Design review of a minibinder against a gamma carbonic anhydrase family protein

The target is a gamma carbonic anhydrase family protein from a Syntrophomonadaceae bacterium, and the sequence used may be one domain of it.

Target sequence: MVLRLPNLTNLLTTEGKVWIAPTTVIIGGVEIGTQTCIGPNSVLRGDLNRITIGSMTSIQEDSFIETKETFGVVIGNRVSIGHNSILTGCRVGDGAIIGDQVSILEGAEIGEGAVIKSGTIIYQGQCIPPHVVVEGSPAHSVRSLTEEEIFRKQKYRQHVEQIWEALNNSETKDKLTA

The site spans strands and loops. It offers a hydrophobic N-terminal segment (Met1, Leu3, Leu5), a nonpolar strand surface (Val25, Ile27, Val43, Phe64, Ile86) and a charged cluster (Arg45, Asp47, Glu66, Lys68) beside Leu48.

Starting binder: MSRKEERALKKLAKEYMELFQQAKQGKISEKQFRRLLAKIRKKEEKINRKNPSNYRKNKAKIVKYMVELYEKLQ

The predicted pose of the binder on its target:
């Protein structure tokens, strides 16, 4: 479901292929980069401000992305966002991994490649450094990522790209075999 | 979530959809649209502050009610 607002020039994609589950709701000004996947029942609410989502990013089921009057949402490339997470008026750097049931409040900034563990609450205006593991409420840095963990993130990113390709091929094959 | 809270969310969804229709019809300026939208959003945030444990459910329900109203207008 896509609710267009009359003052927006670009609603869904810039160029290339995206996969958006039929039950996902998009409101207002939302830009989505190529090869990005958005899972079922998620909500992208770009009504007060714009939402920009990069390429090769994955958003799992039941997640809520919303803007505030003075805060848009910018989600970078190759970001992973888990189930039931709420991102409000924030910036998420490239390659960040956001877990399940994470809350990110307006004005917060998530550094490149940061890992936000499931259940974490990142309060208003909090800045998370790049390549750290964060947990808790209030959120705090647990440690920096090891080289092995950075390598695993690269393999995970490759896995997300493979899943995206499989979903596209499945839809095409289903139509051909029907 | 109480029946009072649910009625308040439904009322807000109506306010959002009426505002979106006015903007679609060209009846209000972009400046007016943003001002009125911010007012409705502040009402929503007040409801969410009253019962923080329902925050996730309330966000989903407002959007669900908006979609239901939108579909009726099509």
């Amino acid at each position: 479901m896509v609710l267009r607002l009359p003052n927006l020039t670009n609603l869904l994609t810039t160029e290339g292929k995206v996969w958006i589950a039929p039950t996902t709701v998009i409101i207002g000004g939302v830009e989505i980069g190529t090869q990005t996947c958005i899972g079922p029942n998620s909500v992208l609410r770009g009504d007060l401000n714009r939402i920009t989502i990069g390429s090769m990013t994955s958003i799992q089921e039941d997640s809520f992305i919303e803007t505030k009057e003075t805060f848009g949402v910018v989600i970078g490339n190759r970001v992973s966002i888990g189930h039931n997470s709420i991102l409000t008026g924030c910036r998420v750097g490239d390659g960040a991994i956001i877990g399940d049931q994470v809350s990110i409040l307006e004005g917060a900034e998530i550094g490149e490649g940061a890992v936000i563990k499931s259940g974490t609450i990142i309060y208003q205006g909090q800045c998370i450094p790049p390549h750290v593991v964060v947990e808790g409420s209030p959120a705090h840095s647990v440690r920096s990522l090891t080289e092995e963990e950075i390598f695993r993130k690269q393999k995970y990113r490759q896995h997300v790209e493979q899943i995206w390709e499989a979903l596209n091929n499945s839809e095409t094959k289903d139509k051909l075999t029907a | 979530m109480s029946r009072k809270e649910e009625r308040a969310l439904k009322k807000l969804a109506k306010e959002y959809m009426e505002l979106f229709q006015q903007a679609k019809q060209g009846k209000i300026s972009e400046k007016q649209f943003r001002r009125l939208l911010a007012k409705i959003r502040k009402k929503e945030e007040k409801i969410n502050r009253k019962n923080p444990s329902n925050y996730r459910k309330n966000k989903a329900k407002i959007v669900k009610y908006m979609v239901e109203l939108y579909e009726k207008l099509q």

The binder has 74 residues and meets the target with three helices. All structures here are computed models, and the binding outcomes are predictions drawn from them, with nothing measured. Each candidate mutates the current lead, initially the starting binder, and is judged against it.

1. F33L, applied to the starting design, yields a binder predicted to be tighter. On helix 2, Phe33 rests against target Leu5, whereas the smaller leucine meets target Leu8. Binder Ala38 also picks up target Glu69, while binder Leu37 loses target Asp47. Leucine may fit this nonpolar loop more comfortably than a rigid ring does. The candidate becomes the current lead.

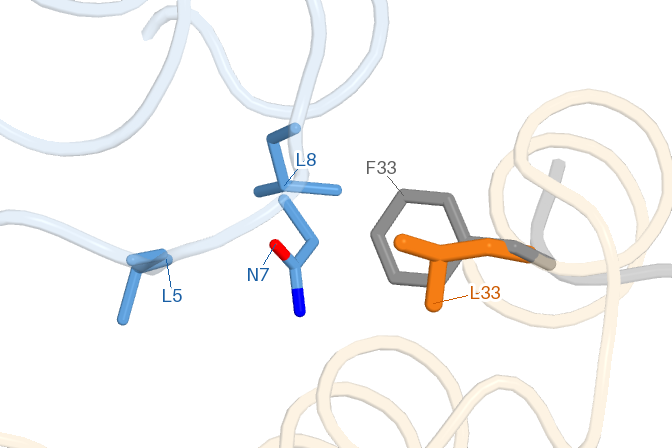
F33L near target Leu5, Asn7 and Leu8, with the old side chain in gray, the new one in orange and target residues in blue. Here and below, any dashes link polar atoms that lie close in one sampled model; the text counts only contacts that most of the models share.

2. Per the model, F20Y+Y55K probably enhances recognition of the target. Tyr20 on helix 1 keeps the phenylalanine's contact with target Leu5, adds Leu3 and Ile27, and hydrogen bonds to target Asp47. Lys55 on helix 3 lies against target Ile86, as the tyrosine did. Binder Arg41 loses its salt bridge to target Glu66. The new hydroxyl is a plausible source of the gain, though neither mutation is tested alone. Both are carried forward.

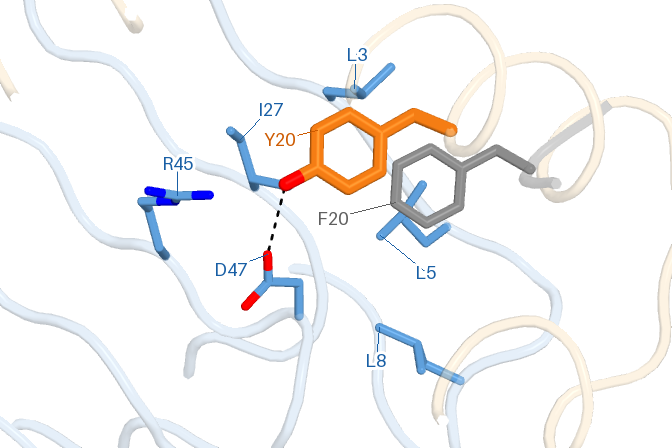
F20Y among target Leu3, Leu5, Ile27 and Asp47.

3. Adding R41L to the binder should make binding weaker. Arg41 on helix 2 forms a salt bridge with target Asp47 and a hydrogen bond to the backbone of target Thr67. Leucine touches target Asp47 and Leu48 but can make neither polar link. Those links apparently outweigh the cost of placing arginine near the like-charged target Arg45. The lead is unchanged.

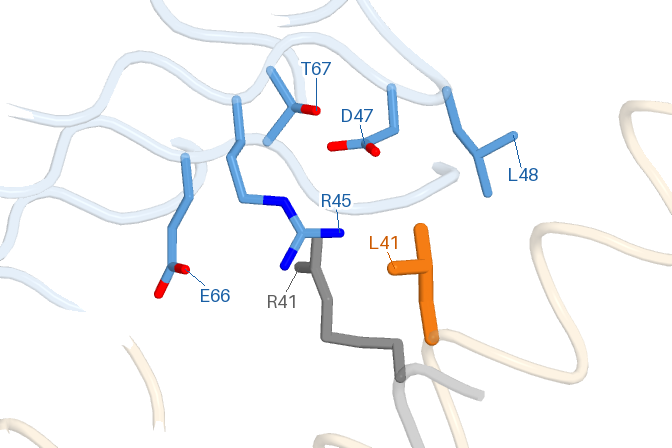
R41L beside target Arg45, Asp47, Leu48 and Thr67.

4. With L33I+K59R, binding drops sharply, per the model. Ile33 sits against target Leu8, which Leu33 only grazes in the current lead. On helix 3, Arg59 keeps the lysine's salt bridge to target Glu66 and its contacts with Phe64 and Ile86, but brings its charge close to target Arg45, which loses its hydrogen bond to binder Tyr16. Repulsion may contribute, as may a beta-branched residue in helix 2. Neither mutation is kept.

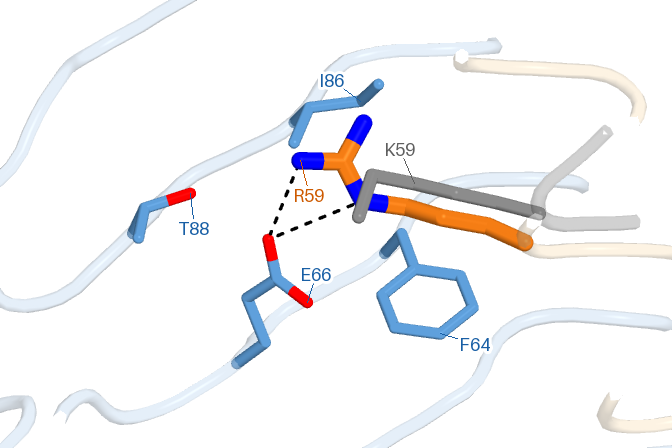
K59R with target Phe64, Glu66 and Ile86.

5. Within the binder, E44L greatly decreases predicted affinity. Glu44 on helix 2 pairs with target Arg45, while leucine finds no lasting partner. Binder Tyr20 also slips off target Leu3 and Ile27. The salt bridge seems to be worth much more than any relief from removing a negative charge near target Glu66, and the lead retains Glu44.

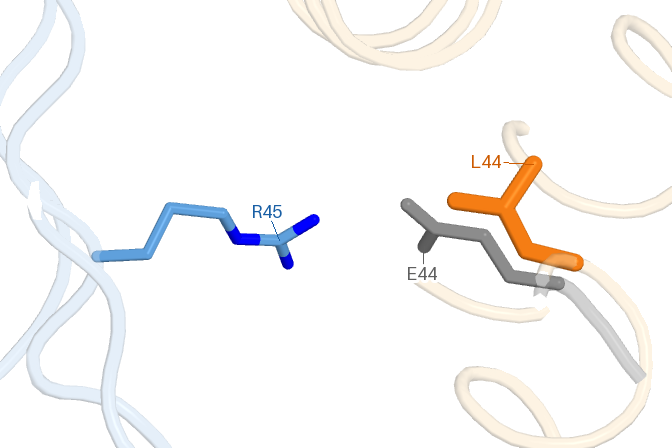
E44L next to target Arg45.

6. Modelled binding deteriorates after R56T. From helix 3, Arg56 hydrogen bonds to target Ser103 and to the backbones of target Asn84 and Gln101. The short threonine keeps only the contact with target Ile86, so it probably gives up those bonds with little in return. The mutation is dropped.

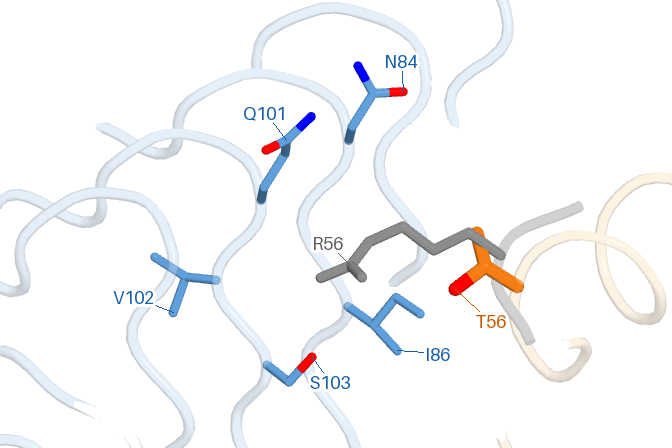
R56T with target Asn84, Ile86, Gln101 and Ser103.

7. Y20Q+A23V is predicted to yield a much looser binder. Gln20 merely brushes target Arg4, giving up the tyrosine's hydrophobic contacts and its hydrogen bond to target Asp47. Val23, also on helix 1, meets target Pro6 more fully than alanine does, but the binder shifts on the target. Loss of the ring may unseat this helix, although the added bulk at 23 could contribute. The lead stands.

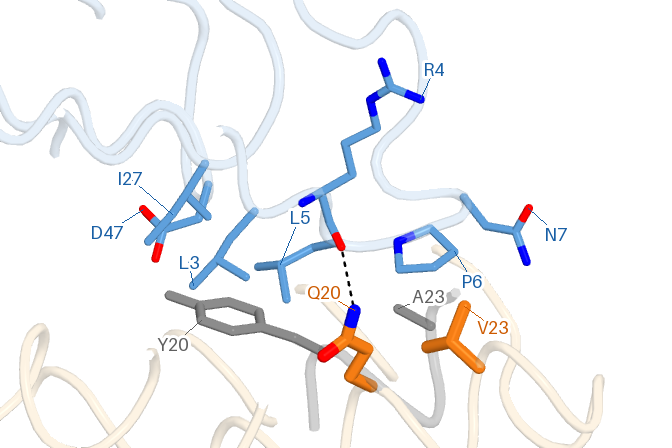
Y20Q+A23V near target Leu3, Arg4, Leu5, Pro6, Ile27 and Asp47.

8. According to the model, A38L+R56L probably improves recognition. On helix 2, Leu38 settles against target Leu48 and Glu69, which alanine hardly reaches. Leu56 forfeits the arginine's hydrogen bonds, but unlike threonine it keeps target Asn84 and reaches Phe64. Binder Val63 also regains target Phe64, while binder Tyr16 lets go of target Arg45. Added nonpolar packing plausibly pays for the lost bonds, though either leucine could be responsible. Both join the current lead.

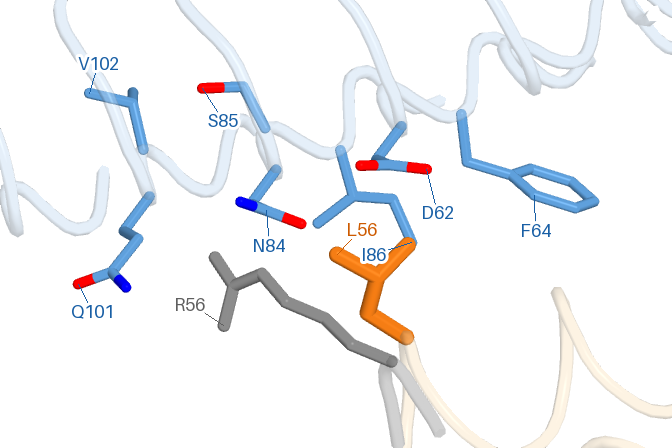
R56L with target Phe64, Asn84, Ile86 and Gln101.

9. Adding E44V+E45Y is expected to make binding far weaker. These helix 2 glutamates form salt bridges with target Arg45 and Lys68, respectively, and neither replacement holds a stable contact. The result agrees with E44L and suggests that this basic patch needs acidic partners, but the share due to position 45 is unknown. Both glutamates stay.

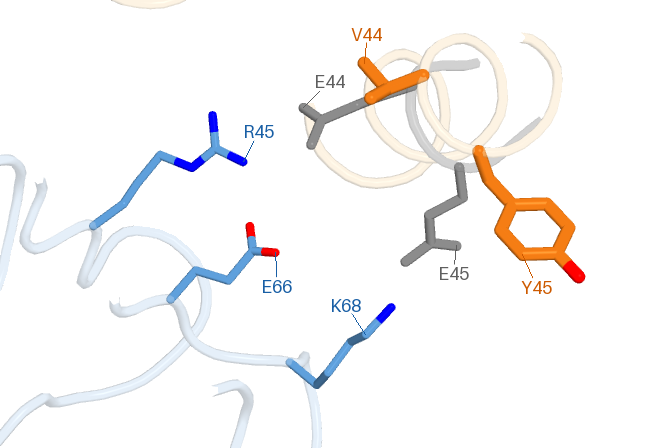
E44V+E45Y beside target Arg45, Glu66 and Lys68.

10. With L37F, computed binding falls. Leu37 on helix 2 lies against target Asp47 and Leu48, whereas phenylalanine contacts target Leu5 instead. Binder Tyr20 loses target Ile27 and its hydrogen bond to Asp47, bonding to the backbone of target Arg4. The larger ring appears to displace the tyrosine, and a new bond from binder Tyr16 to target Asp47 does not seem to compensate. Leu37 is retained.

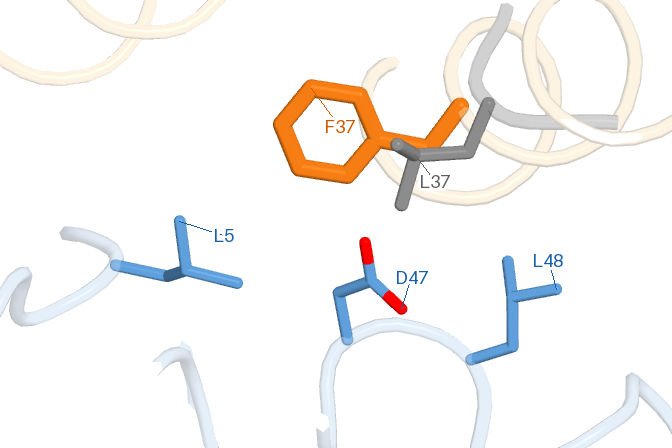
L37F with target Leu5, Asp47 and Leu48.

11. The Y20F+R34K change lowers the binder's predicted affinity. Phe20 still covers target Leu3 and Ile27, and touches Leu5, but cannot hydrogen bond to target Asp47. Lys34 on helix 2 preserves the arginine's bond to the backbone of target Leu48. The missing hydroxyl is thus the likelier cause, in line with candidate 2, though it is not isolated here either. The lead is unchanged.

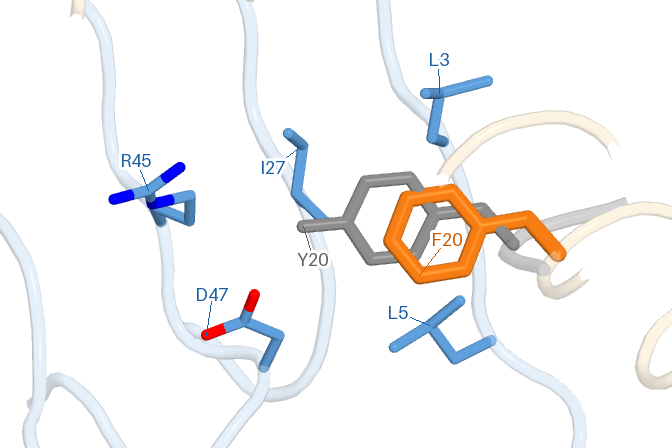
Y20F among target Leu3, Leu5, Ile27 and Asp47.

12. Predicted binding worsens after R41Q+E71K. Gln41 keeps the hydrogen bond to the backbone of target Thr67 but loses the salt bridge to Asp47 and the packing against target Arg45 and Leu48. Position 71 on helix 3 has no persistent contact as either residue. This points to position 41, where the backbone bond alone seems insufficient. Neither mutation is adopted.

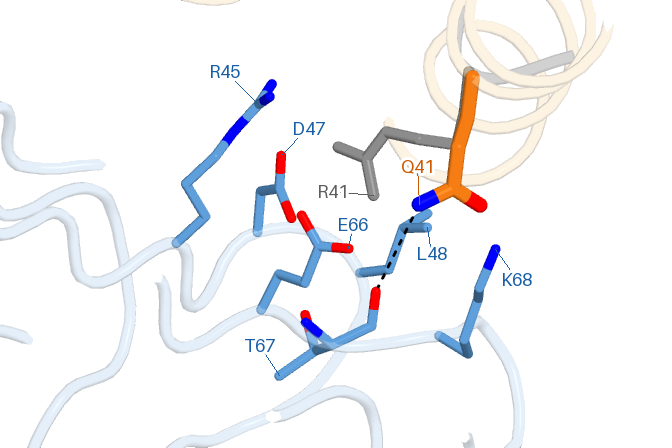
R41Q near target Arg45, Asp47, Leu48 and Thr67.

13. E30K+E44L, applied to the current lead, yields a far looser binder in the model. In the lead, Glu30 on helix 2 touches target Asn7, and Glu44 pairs with target Arg45. The candidate cannot be placed reliably on the target, so its contacts offer no explanation. E44L alone was very costly in an earlier lead and may account for this result. The pair is discarded.

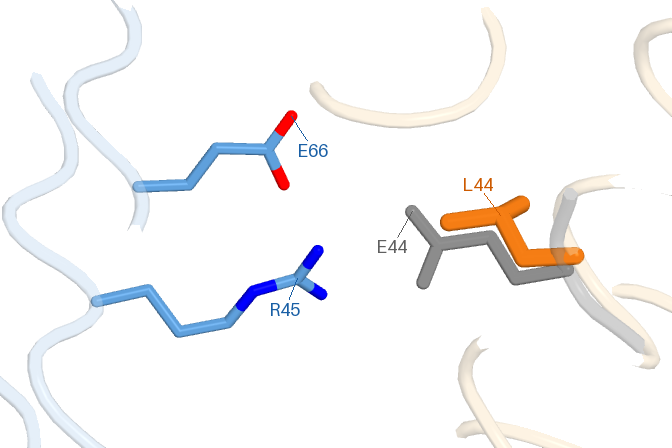
E44L with target Arg45 and Glu66, shown with the candidate laid onto the earlier design's pose.

14. Per the model, Y70W probably leaves recognition about the same. Tyr70, near the end of helix 3, contacts target Met1 and Leu3, while tryptophan contacts only Met1. This position seems to accept either aromatic ring without rewarding the larger one. The lead keeps tyrosine.

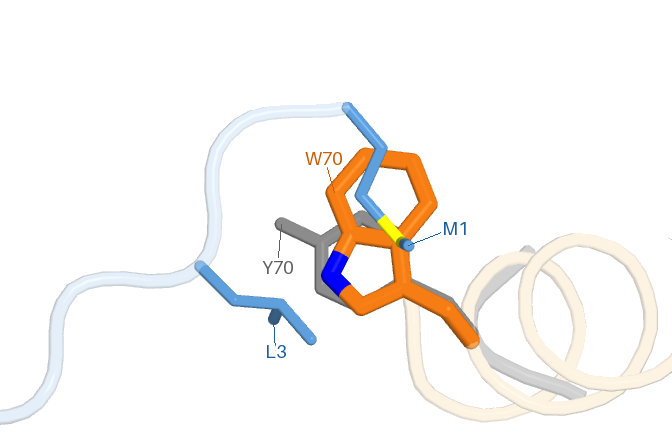
Y70W beside target Met1 and Leu3.

15. Adding L33I+R41Q is expected to weaken binding greatly. Ile33 meets target Leu8, where Leu33 now only skims target Leu5. Gln41 makes just glancing contact with target Leu48, Thr67 and Lys68, without the arginine's salt bridge or backbone bond. The drop exceeds that of candidate 12, perhaps because the backbone bond is also gone, or because isoleucine carries its own cost. The lead stands.

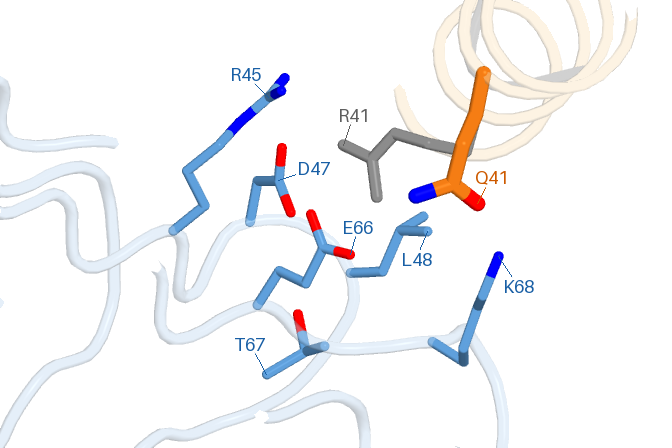
R41Q with target Asp47, Leu48, Thr67 and Lys68.

16. With A23Y+R41D, modelled binding falls steeply. Tyr23 reaches target Leu8, whereas alanine lightly touches target Leu5 and Pro6. Asp41 finds a salt bridge with target Lys68 but loses the links to target Asp47 and Thr67. An acid probably sits poorly near target Asp47 and Glu66, though the bulky tyrosine may share the blame. Neither is carried forward.

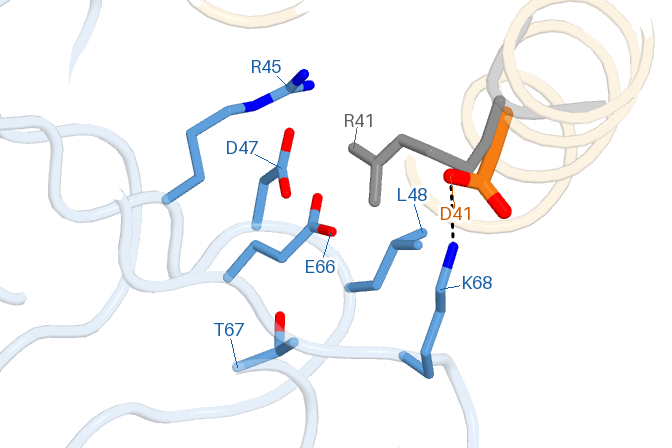
R41D among target Asp47, Leu48, Glu66, Thr67 and Lys68.

17. Within the binder, L37F+V67I decreases computed affinity. On helix 3, Ile67 adds target Val25 to the valine's contact with Met1. Phe37 trades target Leu48 for Leu5, and binder Tyr20 again loses target Ile27 and Asp47. The resemblance to candidate 10 suggests the same crowding, which the extra contact at 67 does not offset. The lead is unchanged.

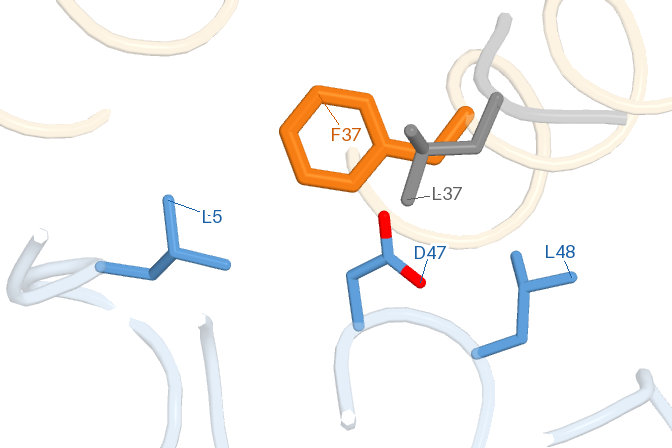
L37F near target Leu5, Asp47 and Leu48.

18. Binding is predicted to deteriorate after Y20D+R41H. Asp20 touches only target Leu5, abandoning the tyrosine's contacts with target Leu3, Ile27 and Asp47. His41 hydrogen bonds to target Arg45 and Asp47 and stays against Leu48, but lacks the salt bridge and the bond to target Thr67. Either mutation could explain the loss, and neither is kept.

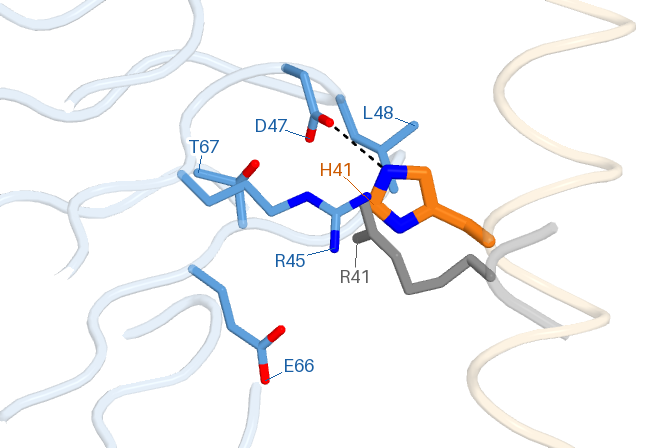
R41H with target Arg45, Asp47, Leu48 and Thr67.

The best design overall is candidate 8, which carries F20Y+F33L+A38L+Y55K+R56L. It is predicted to bind far better than the starting binder, and its interface is modelled with confidence.

Final binder: MSRKEERALKKLAKEYMELYQQAKQGKISEKQLRRLLLKIRKKEEKINRKNPSNKLKNKAKIVKYMVELYEKLQ

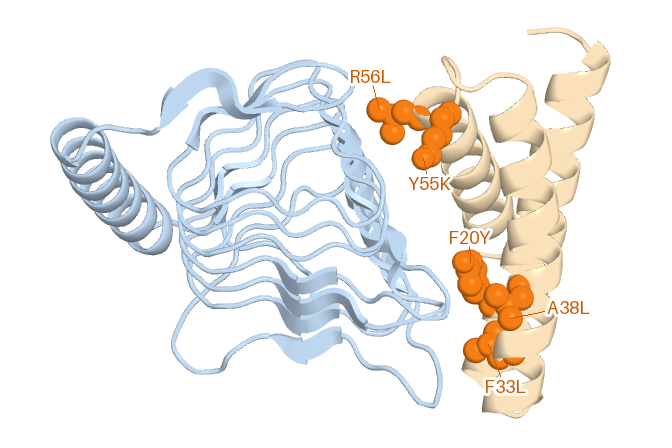
The whole final complex, with the target in pale blue, the binder in pale orange and side chains that differ from the start as orange spheres.

The predictions favor a binder that matches the target's charged cluster and surrounds it with nonpolar packing. Single mutations give the clearest support to binder Glu44, paired with target Arg45, and binder Arg41, reaching target Asp47 and the Thr67 backbone. Binder Glu45 opposite target Lys68 fits the same pattern, on weaker evidence. Position 20 appears to want tyrosine, with a ring for target Leu3 and Ile27 and a hydroxyl for target Asp47.

Around this center, the models favor leucine at binder positions 33 and 37, and at 38 and 56 as a pair. Binder Lys59 and Val63 cover the strand surface around target Phe64, and position 70 accepts tyrosine or tryptophan. The predictions argue against nonpolar residues at 44, replacing the arginine at 41, phenylalanine at 37 and threonine at 56. Nonaromatic residues at 20, isoleucine at 33 and arginine at 59 also look unfavorable, although each is seen only alongside another mutation.